The target is a thioredoxin family protein from Rhodobacterales, and the sequence used here may be only one domain of it.

Target sequence: MRNVIRLLGIGLALSAGAAWAEVRLVMAEQVGCAYCERWDDEIAEIYPKTGEGQAAPLLRYDIHSGTPASFELARPVNFTPTFILVVDGQEVNRIEGYPGEDFFWGLLGMMLERAEVPVVPAQPAGAEANG

The binder is a 116-residue nanobody (VHH), numbered sequentially along its chain rather than by an antibody scheme.

Starting design: QVQLQESGGGLVQAGGSLRLSCAASGNISSFNIMGWYRQAPGKEREFVAGIYNGFTLYADSVKGRFTISRDNAKNTVYLQMNSLKPEDTAVYYCAAGVNLEDPEYWGQGTQVTVSS

Here is the predicted structure of the unmutated complex.
Amino acid sequence: MRNVIRLLGIGLALSAGAAWAEVRLVMAEQVGCAYCERWDDEIAEIYPKTGEGQAAPLLRYDIHSGTPASFELARPVNFTPTFILVVDGQEVNRIEGYPGEDFFWGLLGMMLERAEVPVVPAQPAGAEANG
Amino acid sequence: QVQLQESGGGLVQAGGSLRLSCAASGNISSFNIMGWYRQAPGKEREFVAGIYNGFTLYADSVKGRFTISRDNAKNTVYLQMNSLKPEDTAVYYCAAGVNLEDPEYWGQGTQVTVSS
Repeated sequence: MRNVIRLLGIGLALSAGAAWAEVRLVMAEQVGCAYCERWDDEIAEIYPKTGEGQAAPLLRYDIHSGTPASFELARPVNFTPTFILVVDGQEVNRIEGYPGEDFFWGLLGMMLERAEVPVVPAQPAGAEANG
Repeated sequence: QVQLQESGGGLVQAGGSLRLSCAASGNISSFNIMGWYRQAPGKEREFVAGIYNGFTLYADSVKGRFTISRDNAKNTVYLQMNSLKPEDTAVYYCAAGVNLEDPEYWGQGTQVTVSS
């Protein structure tokens, strides 16, 4: 007589979503950098409030303190500021210098799109209507 | 030093087209953005179009009518101006630098006149 084997189906956790990319915008800077100061004046306060800034949170480092161990550059930094899009610890693109406010946002948006980084538009204050 | 030389300006009827050129020479590694600005009589100079690493920006007043492009082998940018209007009449300046809000290098300008 063959015994009836009870197959307990253990649901496998879907691993397709478990490997989400870690995305950072790295700002290479230094003391006395006039265009670093201009970016700070024009962009820095609003950056974390934008969809782009939430998709790629800012990480700053001073070029004289050495590159942080958390990422690898594709090539040396020769400009400050340099904005480096890092996905899973690897440089995938960069903006060398601060090209002005409109160019910065346009270039960052293009880099995020090419890297397939999803960007959710930031919600305006008081626009939440759904429960 | 960087030198910028504009060409291609002139007189054109409304609805017509012109193509401006700007050749860059000298220390071309000192800038990464090129663009076009214009100044009408009695007005401040204003941004028209810019290009950085293949990415382009346009002033709202020229979107859909003007196209900026770059020939990297010749270090030359072009401004194709279509559907020209009398209000496009200005001296057009080529500019280059590392920031479009404060370009370091400027050409001498080329006159564009659009007759009604």

The site on the target combines helical residues (Y35, R38, E42, E101–F103, G106, L107, M110 and R114), a strand (R94–E96) and loop residues (F79 and G97–G100). In the starting design, the binder's CDR1 meets target E96 and P99, and its CDR2 covers the hydrophobic helix face around target F103. CDR3 runs along target Y98–E101 and reaches target Y35 and R38.

Every structure and binding outcome here is computed, and none has been measured. Each mutant is built on the current lead, initially the starting design, and is compared with it. Residues belong to the binder unless marked as the target's.

## Mutant 1: positions 33, 50 and 102

The first mutant, I33→L + G50→D + D102→S, is predicted to bind far more loosely than the current lead. In the lead, I33 rests on target P99, G50 grazes target F103, and D102 forms a salt bridge with target R38. The mutant has no reliable pose, so its contacts are unknown. A carboxylate beside an aromatic ring and the loss of a charge pair are both plausible costs, but their effects cannot be separated.

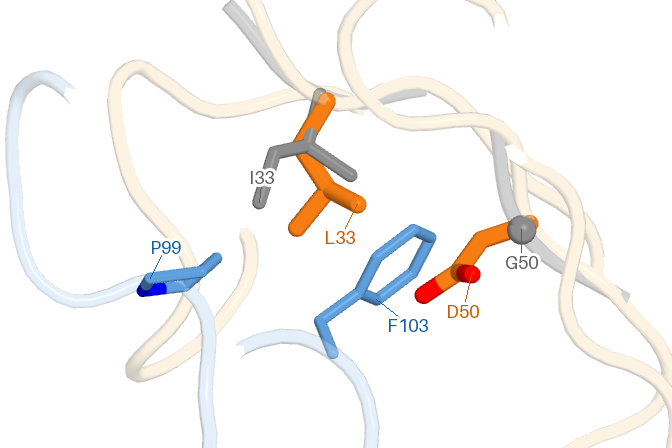
I33→L and G50→D near target P99 and F103, with the mutant overlaid on the earlier pose; old side chains are gray, new ones orange and target residues blue. Each close-up shows one of several predicted models, with close polar atoms joined by dashes; some don't hold up in repeat predictions, and the text doesn't count them.

## Mutant 2: positions 55, 98 and 100

F55→Y + V98→T + L100→D impairs predicted binding. All three original side chains make nonpolar contacts: F55 with target F103, G106, L107 and M110, V98 with target Y35, and L100 with target F103. L100 also forms a backbone hydrogen bond with target P99. No dependable pose emerges for the mutant. Each mutation brings a polar group to a hydrophobic contact, where shedding water probably costs more than it returns.

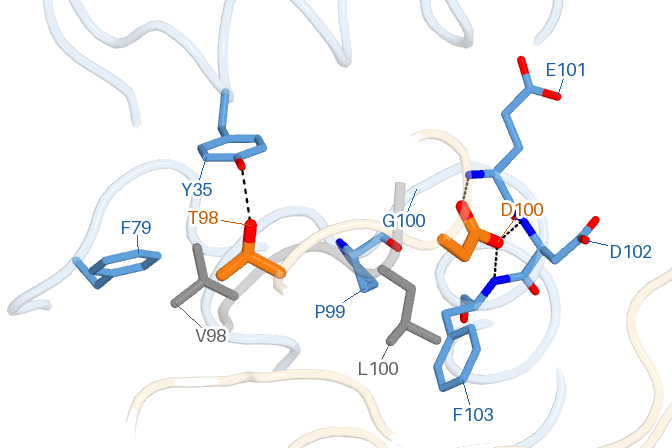
L100→D and V98→T, shown with target Y35, F79, P99 and F103.

## Mutant 3: positions 33 and 57

I33→F + L57→M amounts to a downgrade in predicted binding. F33 loses the contact that I33 makes with target P99 and finds no steady replacement. M57 lies against target F103 and L107, whereas L57 lies against target D102 and F103.

The pose shifts, taking Y52 and F55 off target F103 and bringing framework F47 onto it. F55 also trades target G106 for M111, and Y52 gains target I95. The larger ring at position 33 may be displacing CDR2, although M57 could contribute.

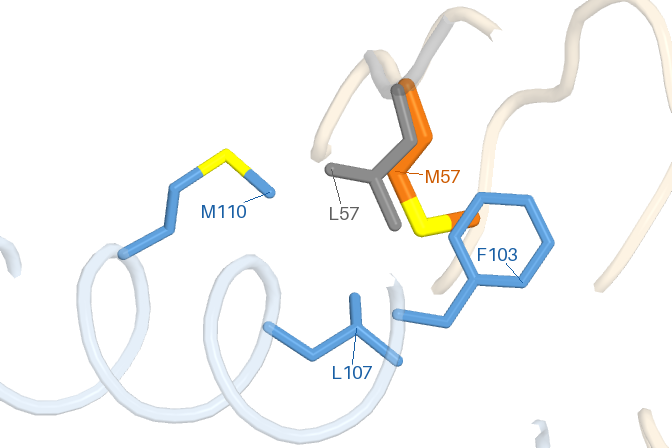
L57→M with target F103, L107 and M110, the earlier binder overlaid on the new pose.

## Mutant 4: positions 55 and 101

According to the prediction, F55→L + E101→W binds far worse than the current lead. Leucine offers less surface than F55 to the helix face between target F103 and M110. E101 sits near the like charges of target E42 and E101, but it also touches target G100 and hydrogen-bonds to the backbone of target E101. The mutant cannot be placed with confidence. Any relief from charge repulsion seems to be outweighed by the smaller side chain at 55, the bulky indole at 101, or both.

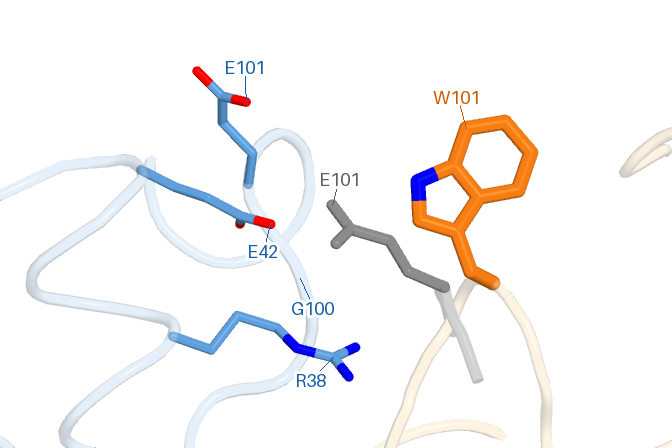
E101→W near target R38, E42, G100 and E101, with the mutant overlaid on the earlier pose.

## Mutant 5: positions 55 and 98

With F55→M + V98→F, the binder is predicted to be looser than the current lead. M55 keeps target M110 but leaves target F103, G106 and L107 for N93, M111 and R114. F98 contacts target F79 instead of Y35. Y52 also comes off target F103, while F47 gains that residue and L57 gains target G106. The new contacts apparently do not make up for the original aromatic packing on the helix.

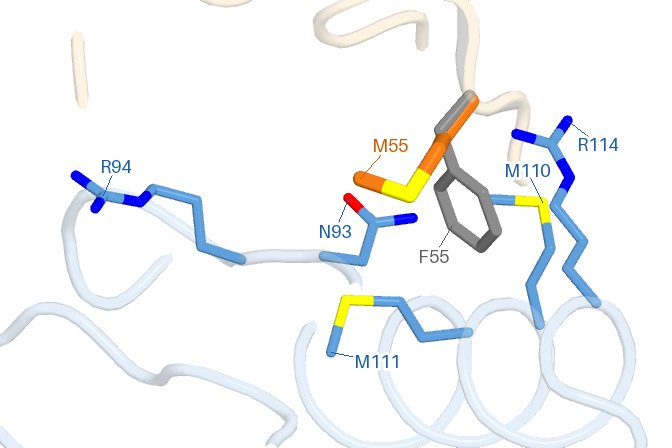
F55→M with target N93, R94, M110, M111 and R114, the earlier binder overlaid on the new pose.

## Mutant 6: positions 32 and 33

N32→R + I33→V improves predicted binding. N32 hydrogen-bonds to the backbone of target E96, whereas the longer, positively charged R32 forms a salt bridge with its side chain. The smaller V33 packs against target F103 instead of P99. Charge pairing and a compact hydrophobic neighbor both appear to suit this edge of the site, though neither is tested alone. Both mutations enter the current lead.

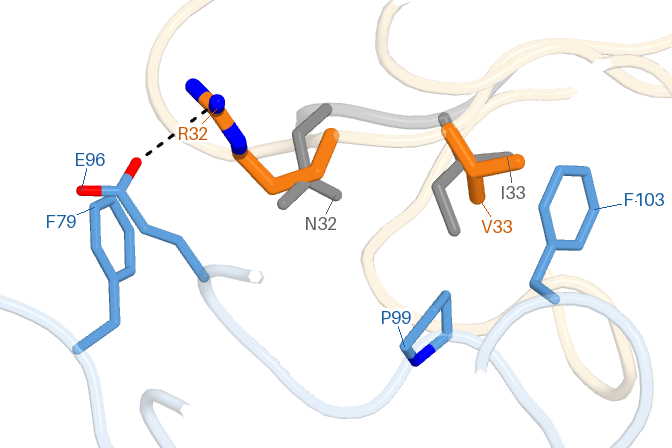
N32→R and I33→V, shown with target F79, E96, P99 and F103.

## Mutant 7: position 53

N53→Y is a step down in predicted binding. N53 only brushes target R94 and M110, and Y53 only brushes target E96. The ring therefore adds bulk without finding a surface to cover, but such marginal contacts do not explain the loss.

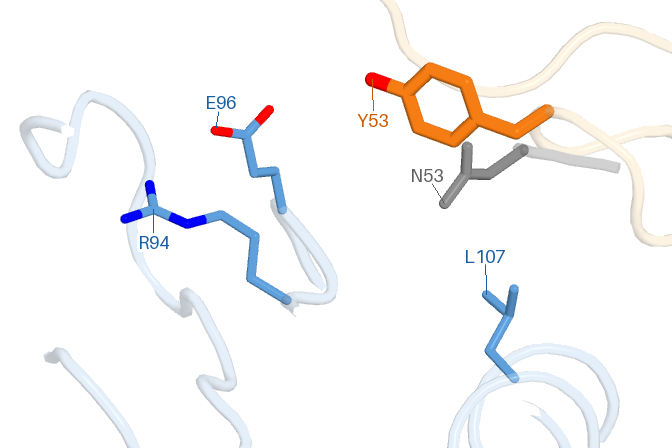
N53→Y, shown with target R94, E96 and L107.

## Mutant 8: positions 51 and 52

The prediction places I51→F + Y52→G far below the current lead. I51 has only a glancing contact with target F103. Y52, in contrast, hydrogen-bonds to the backbone of target E96 and packs against target P99, F103 and L107. The mutant yields no reliable pose. Removing a side chain that links the target's strand and helix is the likelier cause, although F51 might also distort CDR2.

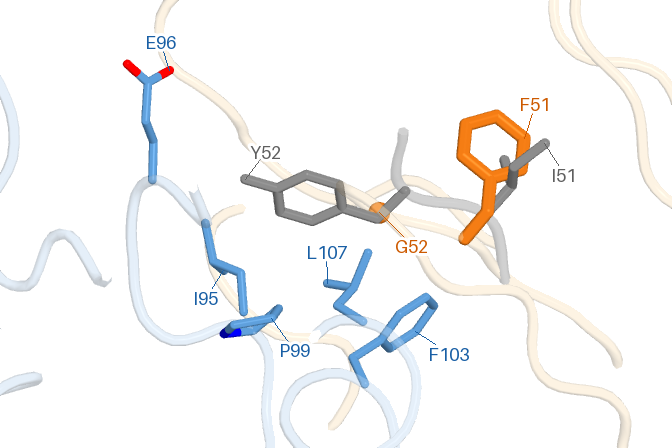
Y52→G and I51→F near target I95, E96, P99, F103 and L107, with the mutant overlaid on the earlier pose.

## Mutant 9: positions 32 and 33

R32→N + V33→F gives a much looser predicted binder than the current lead. The salt bridge with target E96 dwindles to a faint contact, and F33 has no steady partner where V33 meets target F103.

The pose shifts much as in mutant 3. Y52 and F55 leave target F103, F47 moves onto it, and F55 exchanges target G106 for M111 and R114. F33 is the only mutation the two share, which suggests that its ring is too large for the original arrangement.

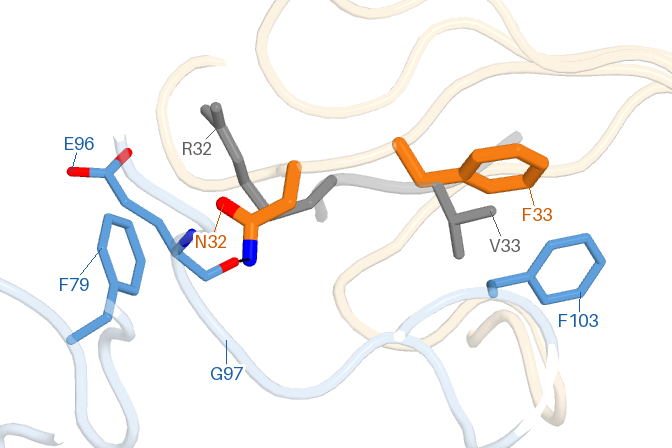
R32→N and V33→F, shown with target F79, E96, G97 and F103.

## Mutant 10: position 101

E101→L severely impairs predicted binding. In the current lead, E101 forms a salt bridge with target R38, despite the nearby acidic target residues E42 and E101. L101 instead makes packing contacts with target Y35, R38 and G100, and the pose shifts.

The change spreads along CDR3: V98 moves from target Y35 to F79, L100 loses its backbone hydrogen bond with target P99, and D102 loses its salt bridge with target R38. This single mutation suggests that a polar, acidic side chain at 101 helps position the whole loop.

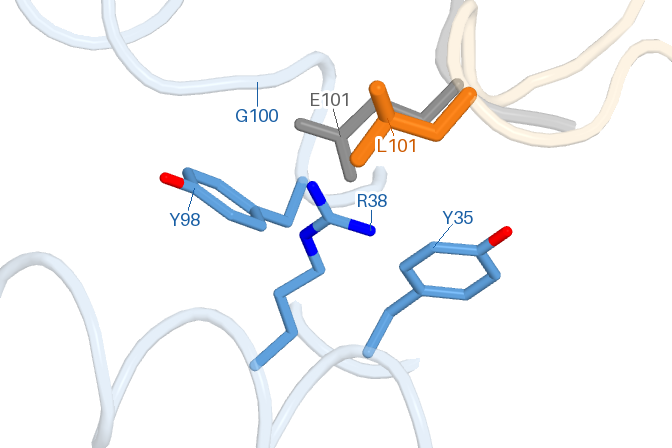
E101→L with target Y35, R38, Y98 and G100, the earlier binder overlaid on the new pose.

## Mutant 11: positions 50 and 100

G50→V + L100→G is a large downgrade in predicted binding. In the lead, G50 lies just within reach of target F103, and the backbone of L100 hydrogen-bonds to that of target P99. No trustworthy pose is obtained for the mutant. Valine may crowd a position that previously has no side chain, while glycine may make CDR3 too flexible to hold its backbone pairing.

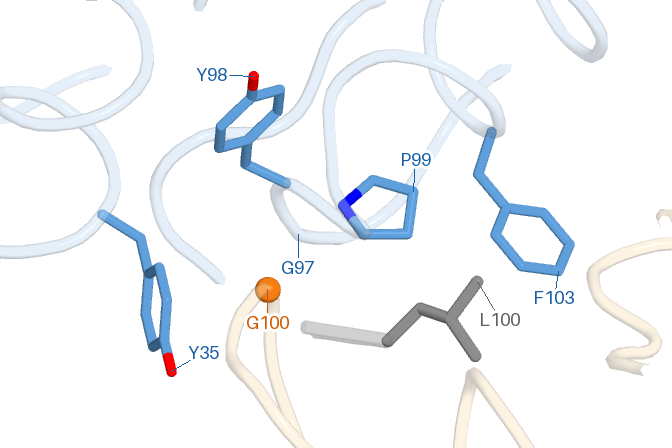
L100→G near target Y35, G97, Y98, P99 and F103, with the mutant overlaid on the earlier pose.

## Mutant 12: position 53

According to the prediction, N53→K binds better than the current lead. Where N53 hardly reaches the target, K53 hydrogen-bonds to target N93 and to the backbone of target R94. Its flexible chain and terminal amine probably reach acceptors that asparagine and tyrosine miss.

CDR3 loses the backbone bond from L100 to target P99 and the salt bridge from D102 to target R38, though E101 also moves away from the like charge of target E101. K53 is carried forward.

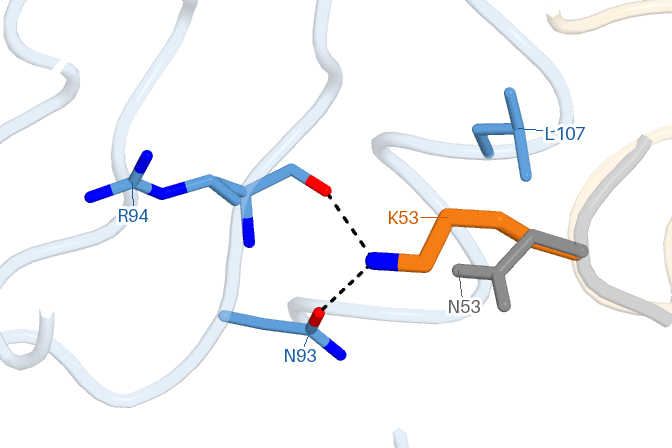
N53→K, shown with target N93, R94 and L107.

## Mutant 13: positions 52 and 55

The Y52→D + F55→M mutant is predicted to bind far more loosely than the current lead. It removes both CDR2 rings, which together cover target P99, F103, G106, L107 and M110, along with the tyrosine hydroxyl near the backbone of target E96. Its pose is too uncertain to assign contacts. A short, charged aspartate is probably a poor match for this hydrophobic surface, and M55 also features in the predicted loss of mutant 5.

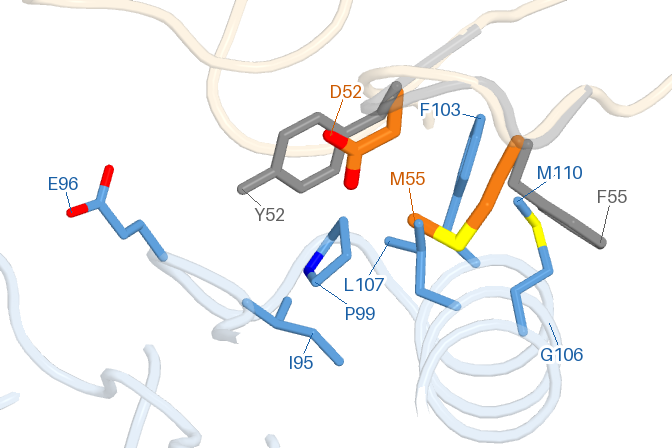
F55→M and Y52→D near target E96, P99, F103, L107 and M110, with the mutant overlaid on the earlier pose.

## Mutant 14: positions 54, 100 and 101

G54→D + L100→M + E101→D strengthens predicted binding. G54 only skims target M110, whereas D54 forms a salt bridge with target R114. M100 restores the backbone bond with target P99 and packs against target F103. D101 gives up the salt bridge with target R38 and remains near target E42, but it hydrogen-bonds to the backbone of target E101. An acid at 101 thus seems useful even without that salt bridge.

Elsewhere, V33 gains target P99 as Y52 loses it, and F47 gains target F103. K53 loses its bond to target N93 and now sits near the like charge of target R75. The three mutations share the credit and all enter the current lead.

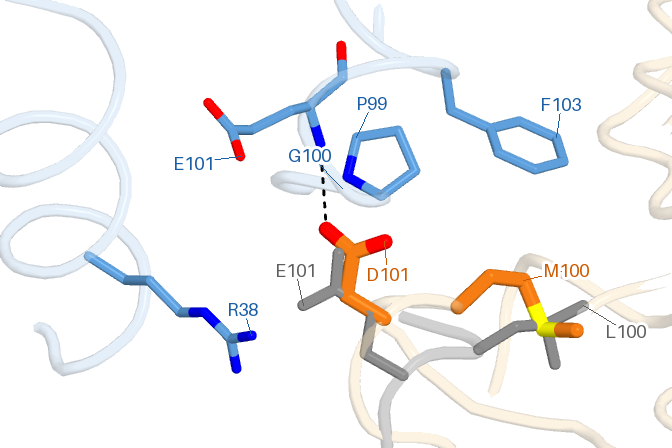
E101→D and L100→M, shown with target R38, P99, G100, E101 and F103.

## Mutant 15: positions 53 and 100

K53→G + M100→F is a further upgrade in predicted binding. G53 makes no steady contact, but it removes the positive charge near target R75. F100 keeps the same contacts as M100, a backbone bond with target P99 and packing against target F103, while V33 loses target P99. The gain could reflect reduced repulsion or a better fit of the ring. Both mutations are carried forward.

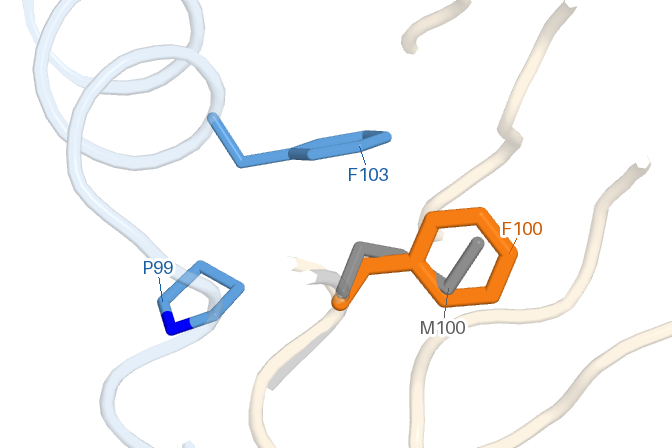
M100→F, shown with target P99 and F103.

## Mutant 16: positions 54 and 102

In the prediction, D54→W + D102→W binds far worse than the current lead. Both aspartates form salt bridges in the lead, D54 with target R114 and D102 with target R38. W54 scarcely reaches target R114, and W102 turns toward target P99 and F103.

The pose shifts, with F100 gaining target F79 and E96 and D101 gaining target Y35. R32, Y52 and V98 lose target F79, I95 and Y35, respectively. Added hydrophobic bulk appears to be a poor substitute for charge pairing at the two ends of the site.

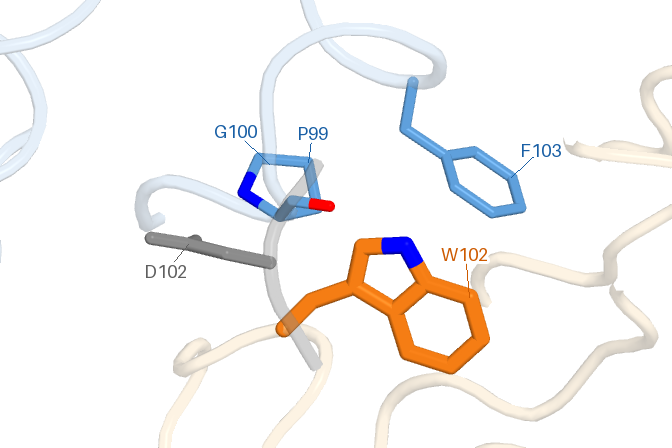
D102→W with target P99, G100 and F103, the earlier binder overlaid on the new pose.

## Mutant 17: position 100

F100→A gives a binder predicted to be about as tight as the current lead. A100 preserves both the backbone bond with target P99 and the contact with target F103, and V33 regains target P99. The ring therefore seems dispensable, which points tentatively to K53→G as the source of the gain in mutant 15. The lead retains F100.

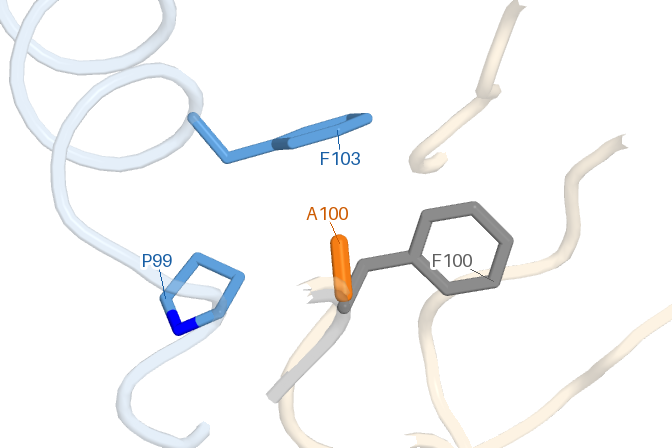
F100→A, shown with target P99 and F103.

## Mutant 18: positions 54 and 57

D54→S + L57→W greatly weakens predicted binding. Serine cannot form the salt bridge that D54 makes with target R114, and tryptophan is much larger than L57, which fits against target D102 and F103. With no reliable pose for the mutant, lost charge pairing and crowding both remain possible explanations.

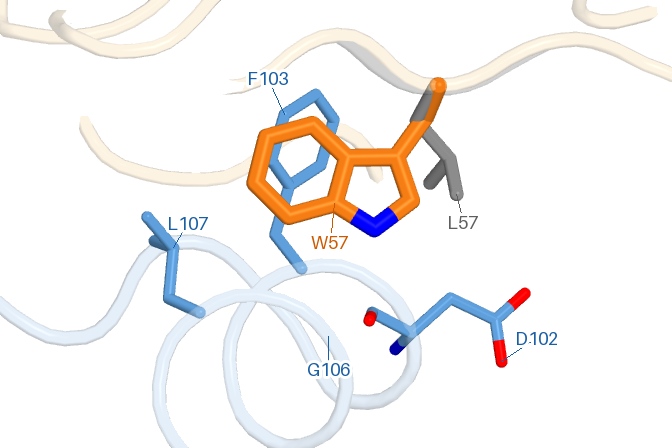
L57→W near target D102, F103, G106 and L107, with the mutant overlaid on the earlier pose.

## What the predictions favor

The best design overall is mutant 15, which differs from the start by N32→R + I33→V + N53→G + G54→D + L100→F + E101→D. It is predicted to bind far better than the starting design, and its interface is modelled with confidence.

Final design: QVQLQESGGGLVQAGGSLRLSCAASGNISSFRVMGWYRQAPGKEREFVAGIYGDFTLYADSVKGRFTISRDNAKNTVYLQMNSLKPEDTAVYYCAAGVNFDDPEYWGQGTQVTVSS

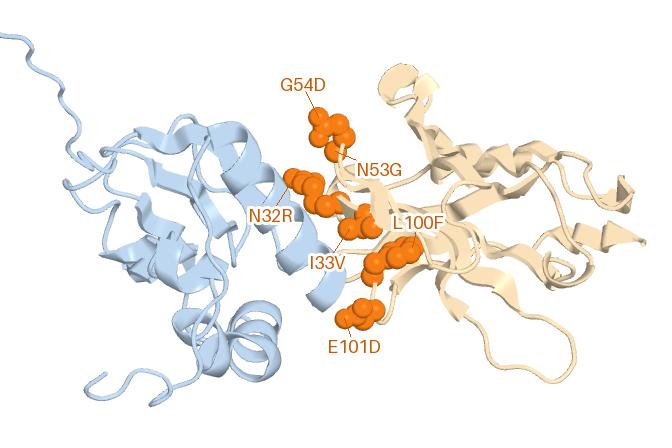
The whole final complex, with the target in pale blue, the binder in pale orange and the side chains that differ from the start as orange spheres.

The predictions favor a hydrophobic center built around target F103, which is contacted by V33, F47, Y52, F55, L57 and F100. Aromatic side chains suit positions 52 and 55: Y52 bridges the target's strand and helix, and F55 covers the helix as far as target M110. Position 33 appears to need a compact aliphatic residue, and leucine is favored at 57. Position 100 seems to act mainly through its backbone bond with target P99, with alanine serving about as well as phenylalanine. Beside it, V98 and N99 rest on target Y35, and N99 hydrogen-bonds to the backbone of target Y98.

Around this center, the predictions favor complementary charges: R32 for target E96, D54 for target R114 and D102 for target R38. Position 101 does best with an acidic side chain, despite nearby target E42. Position 53 depends on its context, with lysine improving on asparagine and glycine appearing in the best design once D54 is present.

The clearest changes to avoid are a hydrophobic residue at 101 and a bulky ring at 53, each disfavored on its own. Evidence from combined mutations also argues against phenylalanine at 33, any side chain at 50, loss of the rings at 52 and 55, glycine or aspartate at 100, and tryptophan at 54, 57 or 102.